Editing a nanobody against the ribonuclease P protein component

The target is the ribonuclease P protein component from Coprothermobacter.

Target sequence: MRRSLRLQGKKNFSRVYKEGSVVRSDYVVVYFLPASEQRVAVVVSKRFGNAVRRNRIRRLLLEAWQENHDHLPSGYYIILPRSSLLSVEENVWRSKVKELFHEWQWASGKNSPHCSAVL

Starting nanobody, numbered sequentially along the chain: EVQLVESGGGLVQPGGSLRLSCAASGFTISTYAIAWFRQAPGKEREGVSGIRISDNIEYYADSVKGRFTISSDNAKNTVYLQMNSLRPEDTAVYYCARASEESRIFYTQEGMDYWGKGTLVTVSS

Modelled complex:
């Protein structure tokens, strides 16, 4: 993962959590806030295991996002695994998360809202 | 013919709750994405929440996340929007819509091919 794509700063995280929309799926929750930059973070709580396990989950989630980032809308992404991720084989949740981002990239958010004053 | 019929709107005080229903006919909801939109007087229609039932994906706009919950009952061919902690700014006509099979994100109205007639929700003290 290129460091230039990492979402950084407590204020940016708080802003995305407070102001972003949310997509819930079987294995992840994704917060999204439109912005001119494209940035990503993965937040893995300690309930997902030791540091080695958490770092692996983080890397694999970032990889799934990165694989599709060229087609995803510009903005800030925060990806959080759900506890259900621990109940299935790694291949299963990786495939579903990649599919989520692949299908997210189809066009429905390409146009700005029809409020020109926000541009 | 494809139809979507919303119900459950009404007048409620701030902090109250309502549950909206979207009864579908002419198609099976389990193979589609269904979304709720709303339009307040003088405003553009905006996406509120959506569900793609086949893979259990739910969407919530920033203004409603944590307060609204979308769900489905496939046996009744019906989608629900549970609205909690209602605020005056939630006052709007709420519409149920079906995404076209080509739509992958159901939070924008451009991806919808069929719409219900709407149900009015008024939140006032």
């Amino acid at each position: 993962m290129r460091r230039s794509l990492r979402l950084q700063g407590k204020k940016n995280f708080s802003r995305v959590y407070k102001e972003g929309s949310v997509v819930r799926s079987d294995y992840v929750v994704v917060y999204f806030l439109p912005a001119s930059e494209q940035r990503v973070a993965v937040v893995v709580s300690k309930r997902f295991g030791n540091a080695v396990r958490r770092n692996r989950i983080r890397r694999l989630l970032l990889e799934a996002w990165q694989e599709n980032h060229d087609h995803l809308p510009s903005g800030y992404y925060i990806i959080l695994p759900r506890s259900s991720l621990l109940s299935v084989e790694e291949n299963v949740w990786r495939s579903k998360v990649k599919e989520l981002f692949h299908e997210w990239q189809w066009a429905s958010g390409k146009n700005s809202p029809h409020c020109s004053a926000v541009l | 013919e494809v139809q979507l019929v919303e119900s459950g709107g009404g007048l409620v005080q701030p902090g109250g709750s309502l549950r909206l229903s979207c009864a579908a006919s002419g198609f099976t909801i389990s193979t589609y994405a269904i979304a709720w939109f709303r339009q307040a007087p003088g405003k553009e229609r905006e996406g509120v929440s959506g569900i793609r039932i086949s893979d259990n994906i739910e969407y919530y706009a920033d203004s409603v996340k944590g307060r609204f919950t979308i769900s489905s009952d496939n046996a009744k061919n019906t989608v629900y929007l549970q609205m909690n902690s209602l605020r005056p700014e939630d006052t709007a006509v709420y519409y149920c819509a079906r995404a076209s099979e080509e739509s992958r994100i159901f939070y924008t109205q451009e991806g919808m091919d069929y719409w219900g007639k709407g149900t009015l929700v008024t939140v006032s003290s």

All structures and outcomes here are computed predictions, and none has been confirmed by experiment.

The first candidate combines D55N in the binder's CDR2 with I105F and Y107I in CDR3. By the model's reckoning, it is a stronger binder than the starting design, and it becomes the reference, the design to beat. D55 holds a negative charge near the target's E103, whereas neutral N55 hydrogen-bonds to it. I105 rests against target W104, but in the shifted pose F105 only grazes target E103 and A107. Position 107 has no stable contact either way. Relieving charge repulsion plausibly helps, though no single edit can take the credit.

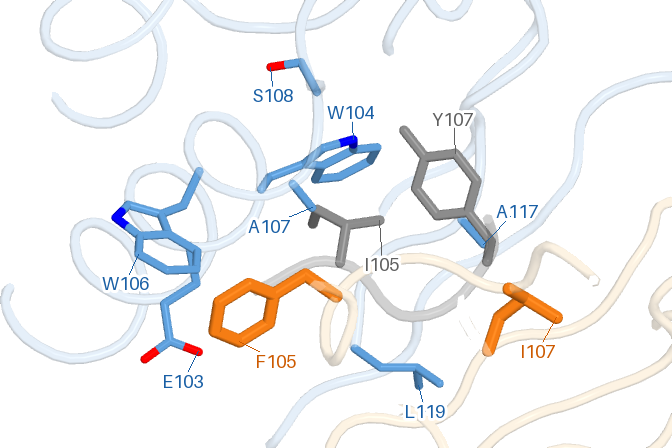
I105F and Y107I near target E103, W104, W106 and A107, with old side chains gray, new ones orange and target residues blue. These views use one predicted model apiece and draw its polar contacts as dashes; the text follows the consensus of the predictions, so the two can differ.

With I57Y in CDR2, the binder likely ranks far below the reference. I57 lies against the target's L100, pairing two aliphatic side chains, and with tyrosine the model cannot place the binder reliably. The larger, polar-tipped ring may not fit this hydrophobic spot.

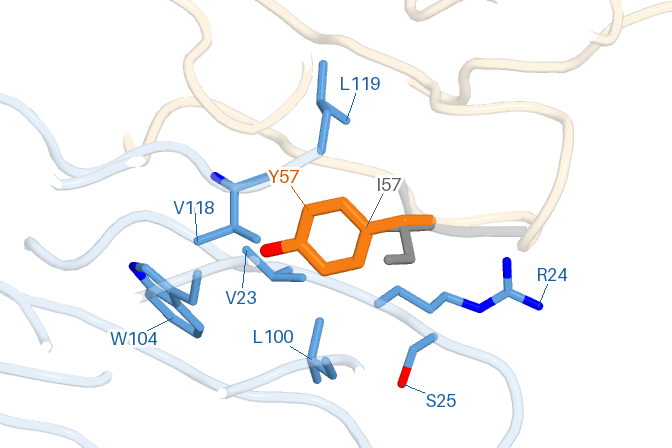
I57Y laid onto the earlier design's pose, near target V23, R24 and L100.

Under F106Y in CDR3, predicted binding is impaired. F106 sits against the target's A107, while Y106 merely brushes target Q105. The binder's F105 gains a contact with target V118, but that does not compensate. The added hydroxyl may be unwelcome at a nonpolar contact, so phenylalanine stays.

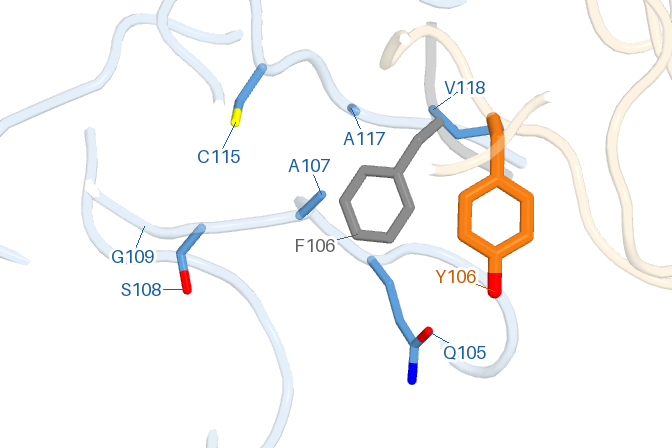
F106Y near target Q105, A107 and V118.

The E58W variant, edited in CDR2, is computed to bind far more weakly than the reference. E58 engages the target's R24 twice over, through a hydrogen bond between backbones and a salt bridge between side chains. Tryptophan yields no dependable pose. It removes the complementary charge, and its bulk may also disturb the backbone pairing.

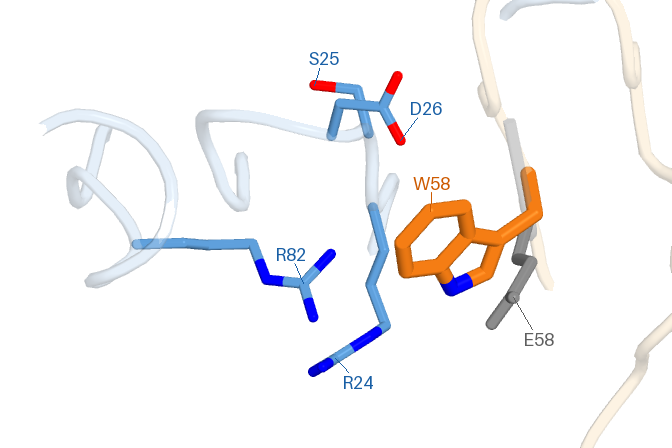
E58W near target R24, S25 and D26.

With R52K in CDR2, the binder is expected to rank above the reference, and the edit is carried forward. R52 forms a salt bridge with the target's E103 in the starting design but has no lasting contact in the reference. K52 restores that bridge. As the pose shifts, the binder's N55 gains a hydrogen bond to target E99, and its N56 settles against target D26. Both residues at 52 are positive, so lysine's advantage probably lies in how its smaller tip fits.

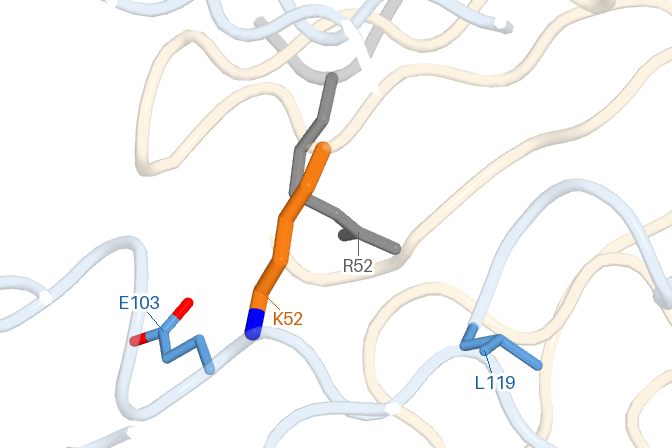
R52K near target E103 and L119.

Modelled binding is roughly preserved under F105L in CDR3. F105 only skims the target's E103 and Q105, whereas L105 presses against target E103 and W104. The pose moves, however, and the binder loses the contacts of N55 with target E99, N56 with target D26, and R104 with target E103. Gains and losses may cancel, and the reference keeps F105.

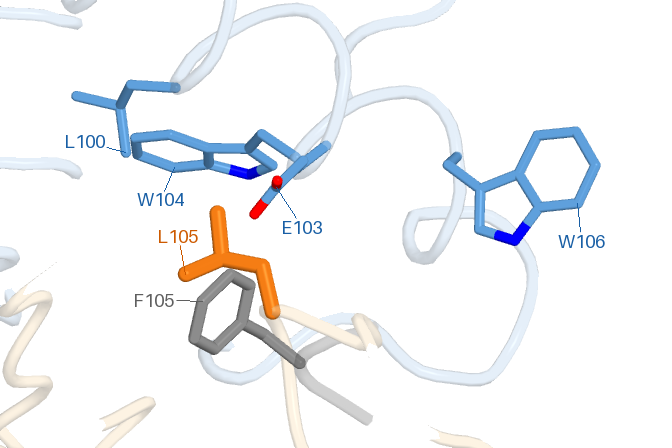
F105L near target L100, E103, W104 and W106.

The next candidate joins N55Y and E58W in CDR2 with I107Q in CDR3. The model rates it a far weaker binder than the reference and finds no trustworthy pose. In the reference, N55 hydrogen-bonds to the target's E99 and E103, E58 pairs with the backbone of target R24, and I107 lightly touches target V118. E58W was already very damaging alone and could account for the result, so this says little about the other two edits.

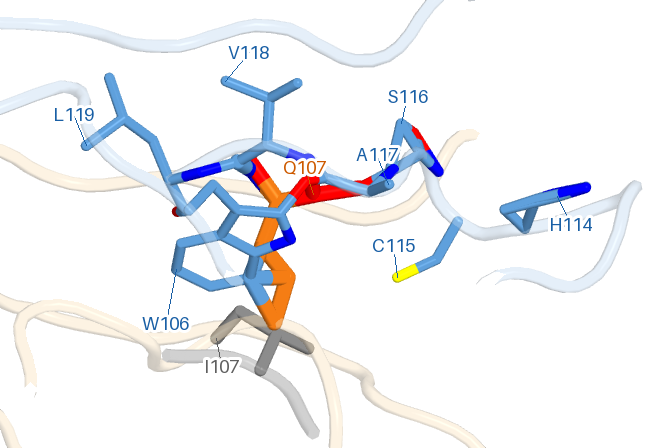
I107Q near target S116, A117 and V118.

With R104W in CDR3, the binder likely falls below the reference. R104 lies against the target's E103, while tryptophan finds no consistent partner. The pose shifts, and the binder's N55 and N56 lose their contacts with target E99 and D26, respectively. A flexible, positive side chain seems better suited to this acidic neighbor than a rigid ring.

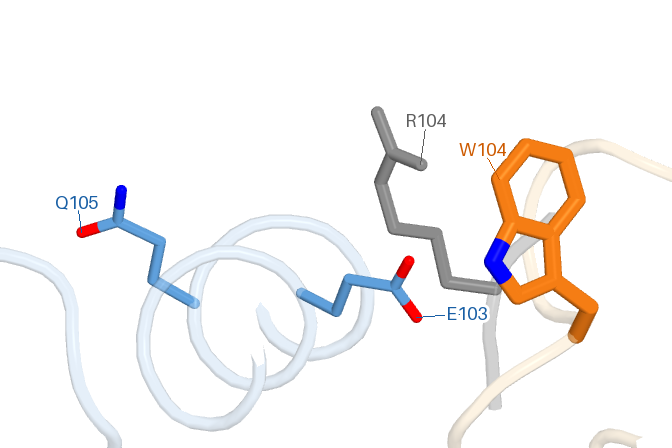
R104W near target E103 and Q105.

Under I107Q alone, binding is predicted to suffer. I107 has only a glancing contact with the target's V118, and Q107 has equally faint ones with target S21 and W104. In the altered pose, the binder's K52 packs against target E103 and its F105 against target W104, while its F106 leaves target Q105. These mixed changes do not clearly explain the decline, though a nonpolar residue at 107 may help position CDR3.

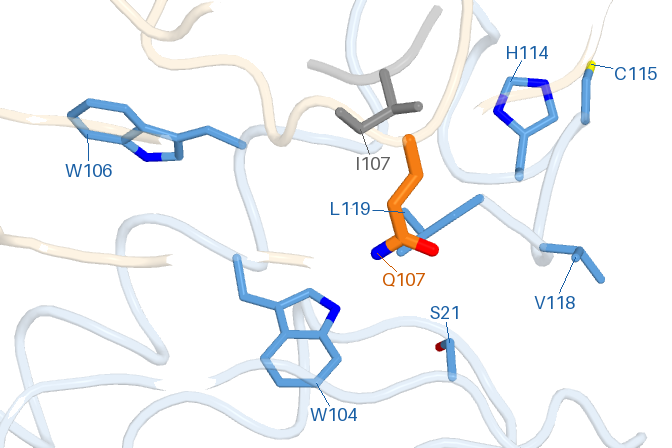
I107Q near target S21, W104 and V118.

By the model's estimate, the I57R variant is a far weaker binder than the reference. Isoleucine's contact with the target's L100 gives way to a complex with no well-defined arrangement. Arginine and tyrosine are both longer and more polar than isoleucine, so their shared outcome suggests that this CDR2 position needs a compact hydrophobic side chain.

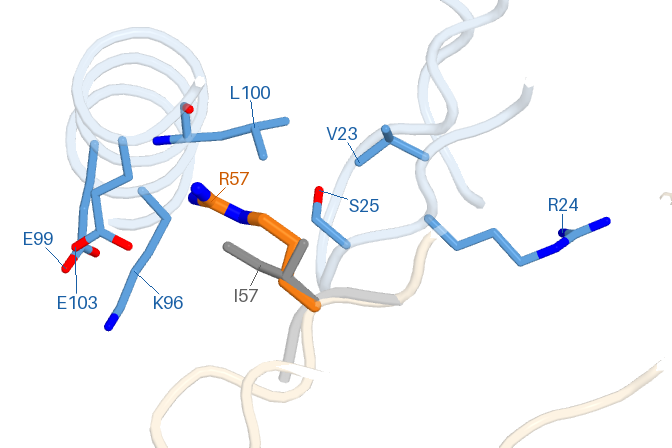
I57R laid onto the earlier design's pose, near target E99, L100 and E103.

With E58G, the binder is predicted to rank far below the reference. In this reference, E58's steady link is its backbone hydrogen bond to the target's R24. Glycine could in principle make the same bond, yet no reliable pose emerges. Its flexibility may loosen the pairing, and like tryptophan it offers no negative charge to the arginine. A backbone contact does not make a side chain dispensable.

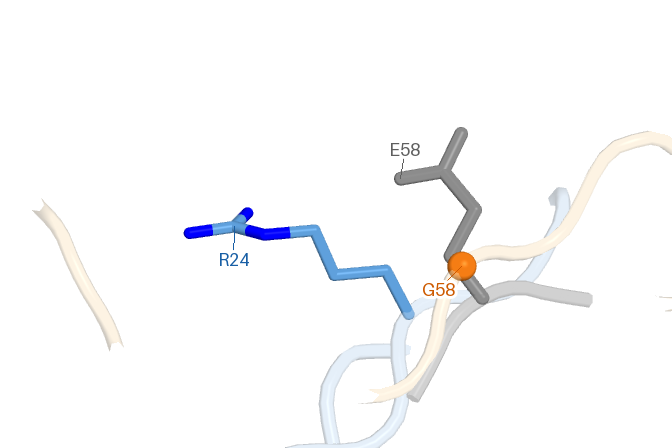
E58G laid onto the earlier design's pose, near target R24.

Computed binding improves under G111K in CDR3, and this candidate becomes the reference. Neither glycine nor lysine makes a persistent contact with the target. The pose shifts, and the binder's R104 and F106 actually lose their packing against target E103 and Q105, respectively. The contacts do not explain the gain. One possibility is that replacing glycine narrows the range of shapes the loop can adopt.

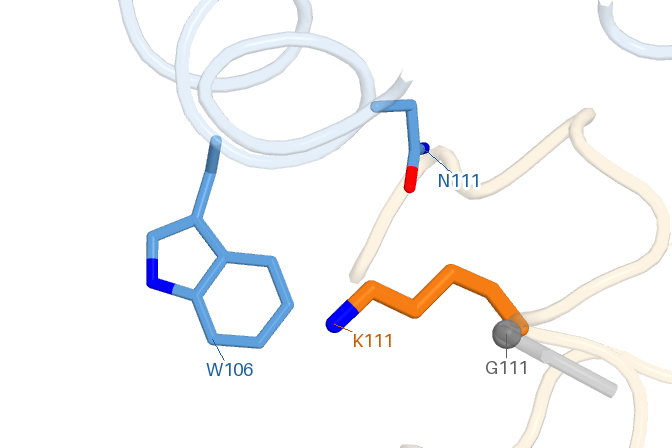
G111K near target W106 and N111.

The Q109E variant, also edited in CDR3, is modelled to bind about as well as the reference. Q109 just reaches the target's S116, and E109 has no regular contact. The pose changes and the binder's F106 comes away from target A107, with no clear cost. Position 109 appears peripheral, and the reference keeps glutamine.

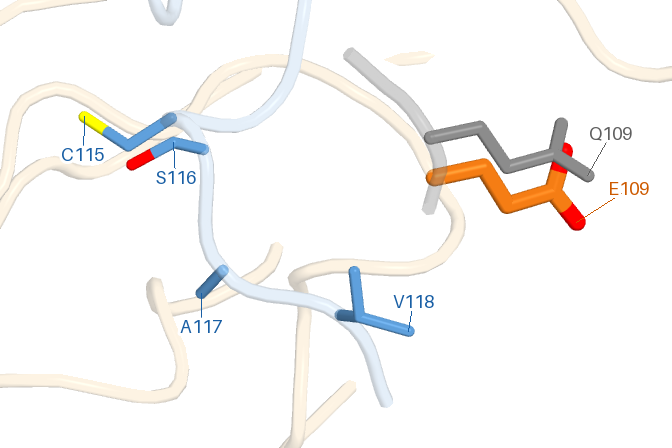
Q109E near target C115, S116 and A117.

With Y59G in CDR2, the binder probably ranks below the reference. Y59 lies against the target's S21, while glycine only grazes target V22, V23 and V118. The pose shifts, and the binder's N55 trades its hydrogen bond to target E103 for simple packing. Framework residues D62 and K65 also lose packing against target G20 and Y31, respectively. The ring may help seat this whole stretch of the binder.

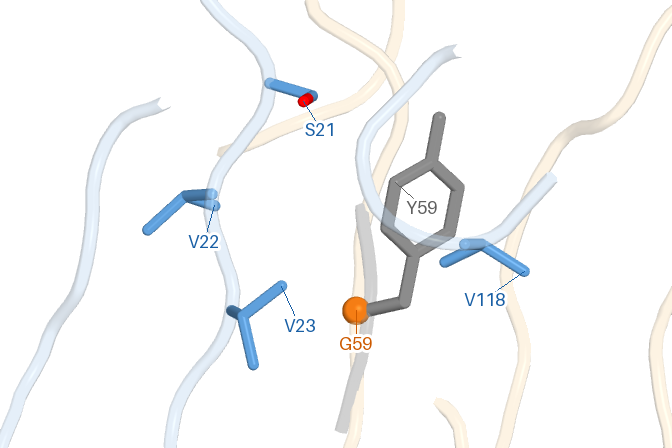
Y59G near target S21, V22, V23 and V118.

Under Y59S, predicted binding is likewise impaired. Serine contacts the target's V23 in place of S21, and the binder's F106 loses its contact with target A107. Serine retains a hydroxyl and is less flexible than glycine, yet it also falls short. Together, these variants suggest that tyrosine's broad ring is what matters.

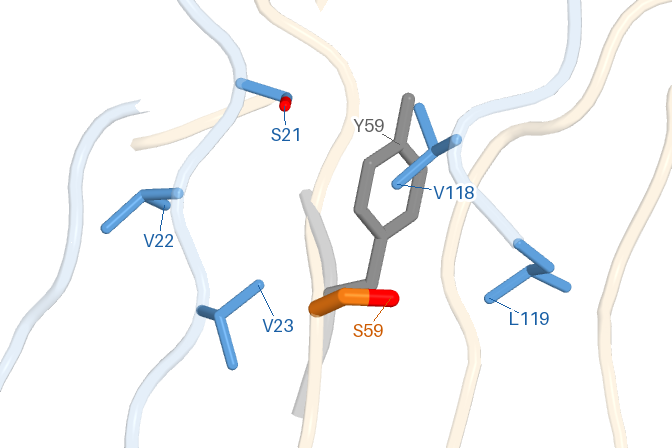
Y59S near target S21, V22 and V23.

In the model's view, the E110R variant binds about as well as the reference. In CDR3, E110 brushes the target's S116, and R110 brushes target C115. Reversing the charge makes little difference, which suggests that no important charge pairing is involved. The edit is not carried forward.

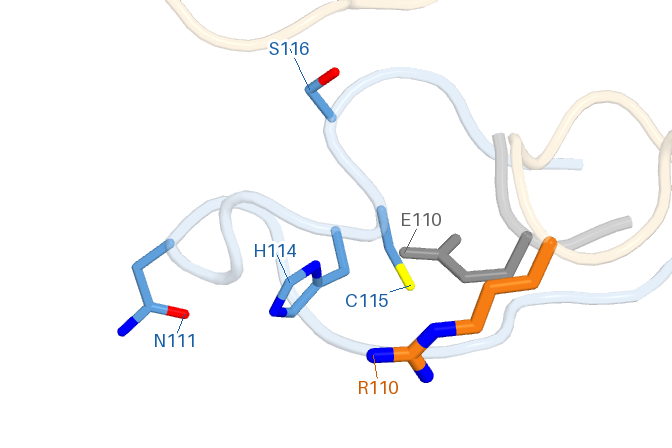
E110R near target C115 and S116.

With K52H in CDR2 and F105T and K111V in CDR3, the binder likely ranks far below the reference. K52 packs against the target's E103 and forms a salt bridge with it, while the shorter, mostly neutral histidine holds no contact. F105's light touches on target E103 and A107 become T105 packing against target Q105, and position 111 still has no steady partner. In the shifted pose, the binder's R104 and F106 both leave target W106. The lost salt bridge is a plausible cause, but the three edits cannot be separated.

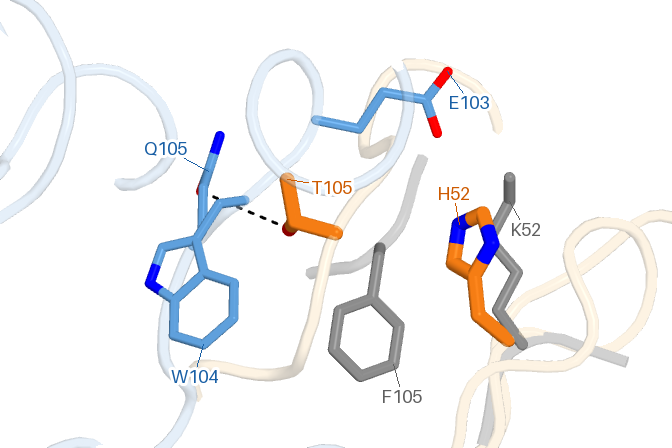
F105T and K52H near target E103, W104 and Q105.

The best design overall carries R52K, D55N, I105F, Y107I and G111K. It is predicted to bind far better than the starting nanobody, and its interface is modelled with confidence.

Final sequence: EVQLVESGGGLVQPGGSLRLSCAASGFTISTYAIAWFRQAPGKEREGVSGIKISNNIEYYADSVKGRFTISSDNAKNTVYLQMNSLRPEDTAVYYCARASEESRFFITQEKMDYWGKGTLVTVSS

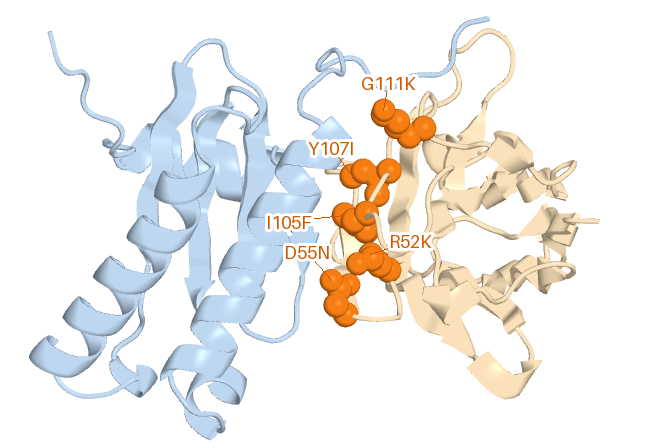
The final complex, with the target pale blue, the binder pale orange and side chains that differ from the start as orange spheres.

The predictions favor a binder that pairs along the target's strand from S21 to R24. The binder's E58 and Y60 bond backbone to backbone with target R24 and V22, and E58 adds a salt bridge to that arginine. Position 59 appears to need a large ring against target S21, and position 57 a compact hydrophobic side chain against target L100. Framework K65 hydrogen-bonds to the backbone of target Y17, K18 and G20, and framework D62 rests on target E19 and G20, though neither was varied.

Around the target's acidic E103, the predictions favor positive charge and hydrogen-bond donors, supplied by the binder's K52 and N55, while its N56 bonds to target D26. In CDR3, E101, R104 and F106 gather on target W106, with F106 also covering target A107. Isoleucine is preferred to glutamine at binder position 107, and lysine to glycine at 111, for reasons the contacts leave open. Binder positions 105, 109 and 110 each tolerate the single replacement tried.

In the binder, the predictions argue most strongly against long, polar side chains at 57 and against replacing the glutamate at 58. They also discourage small residues at 59, tryptophan at 104 and an added hydroxyl at 106.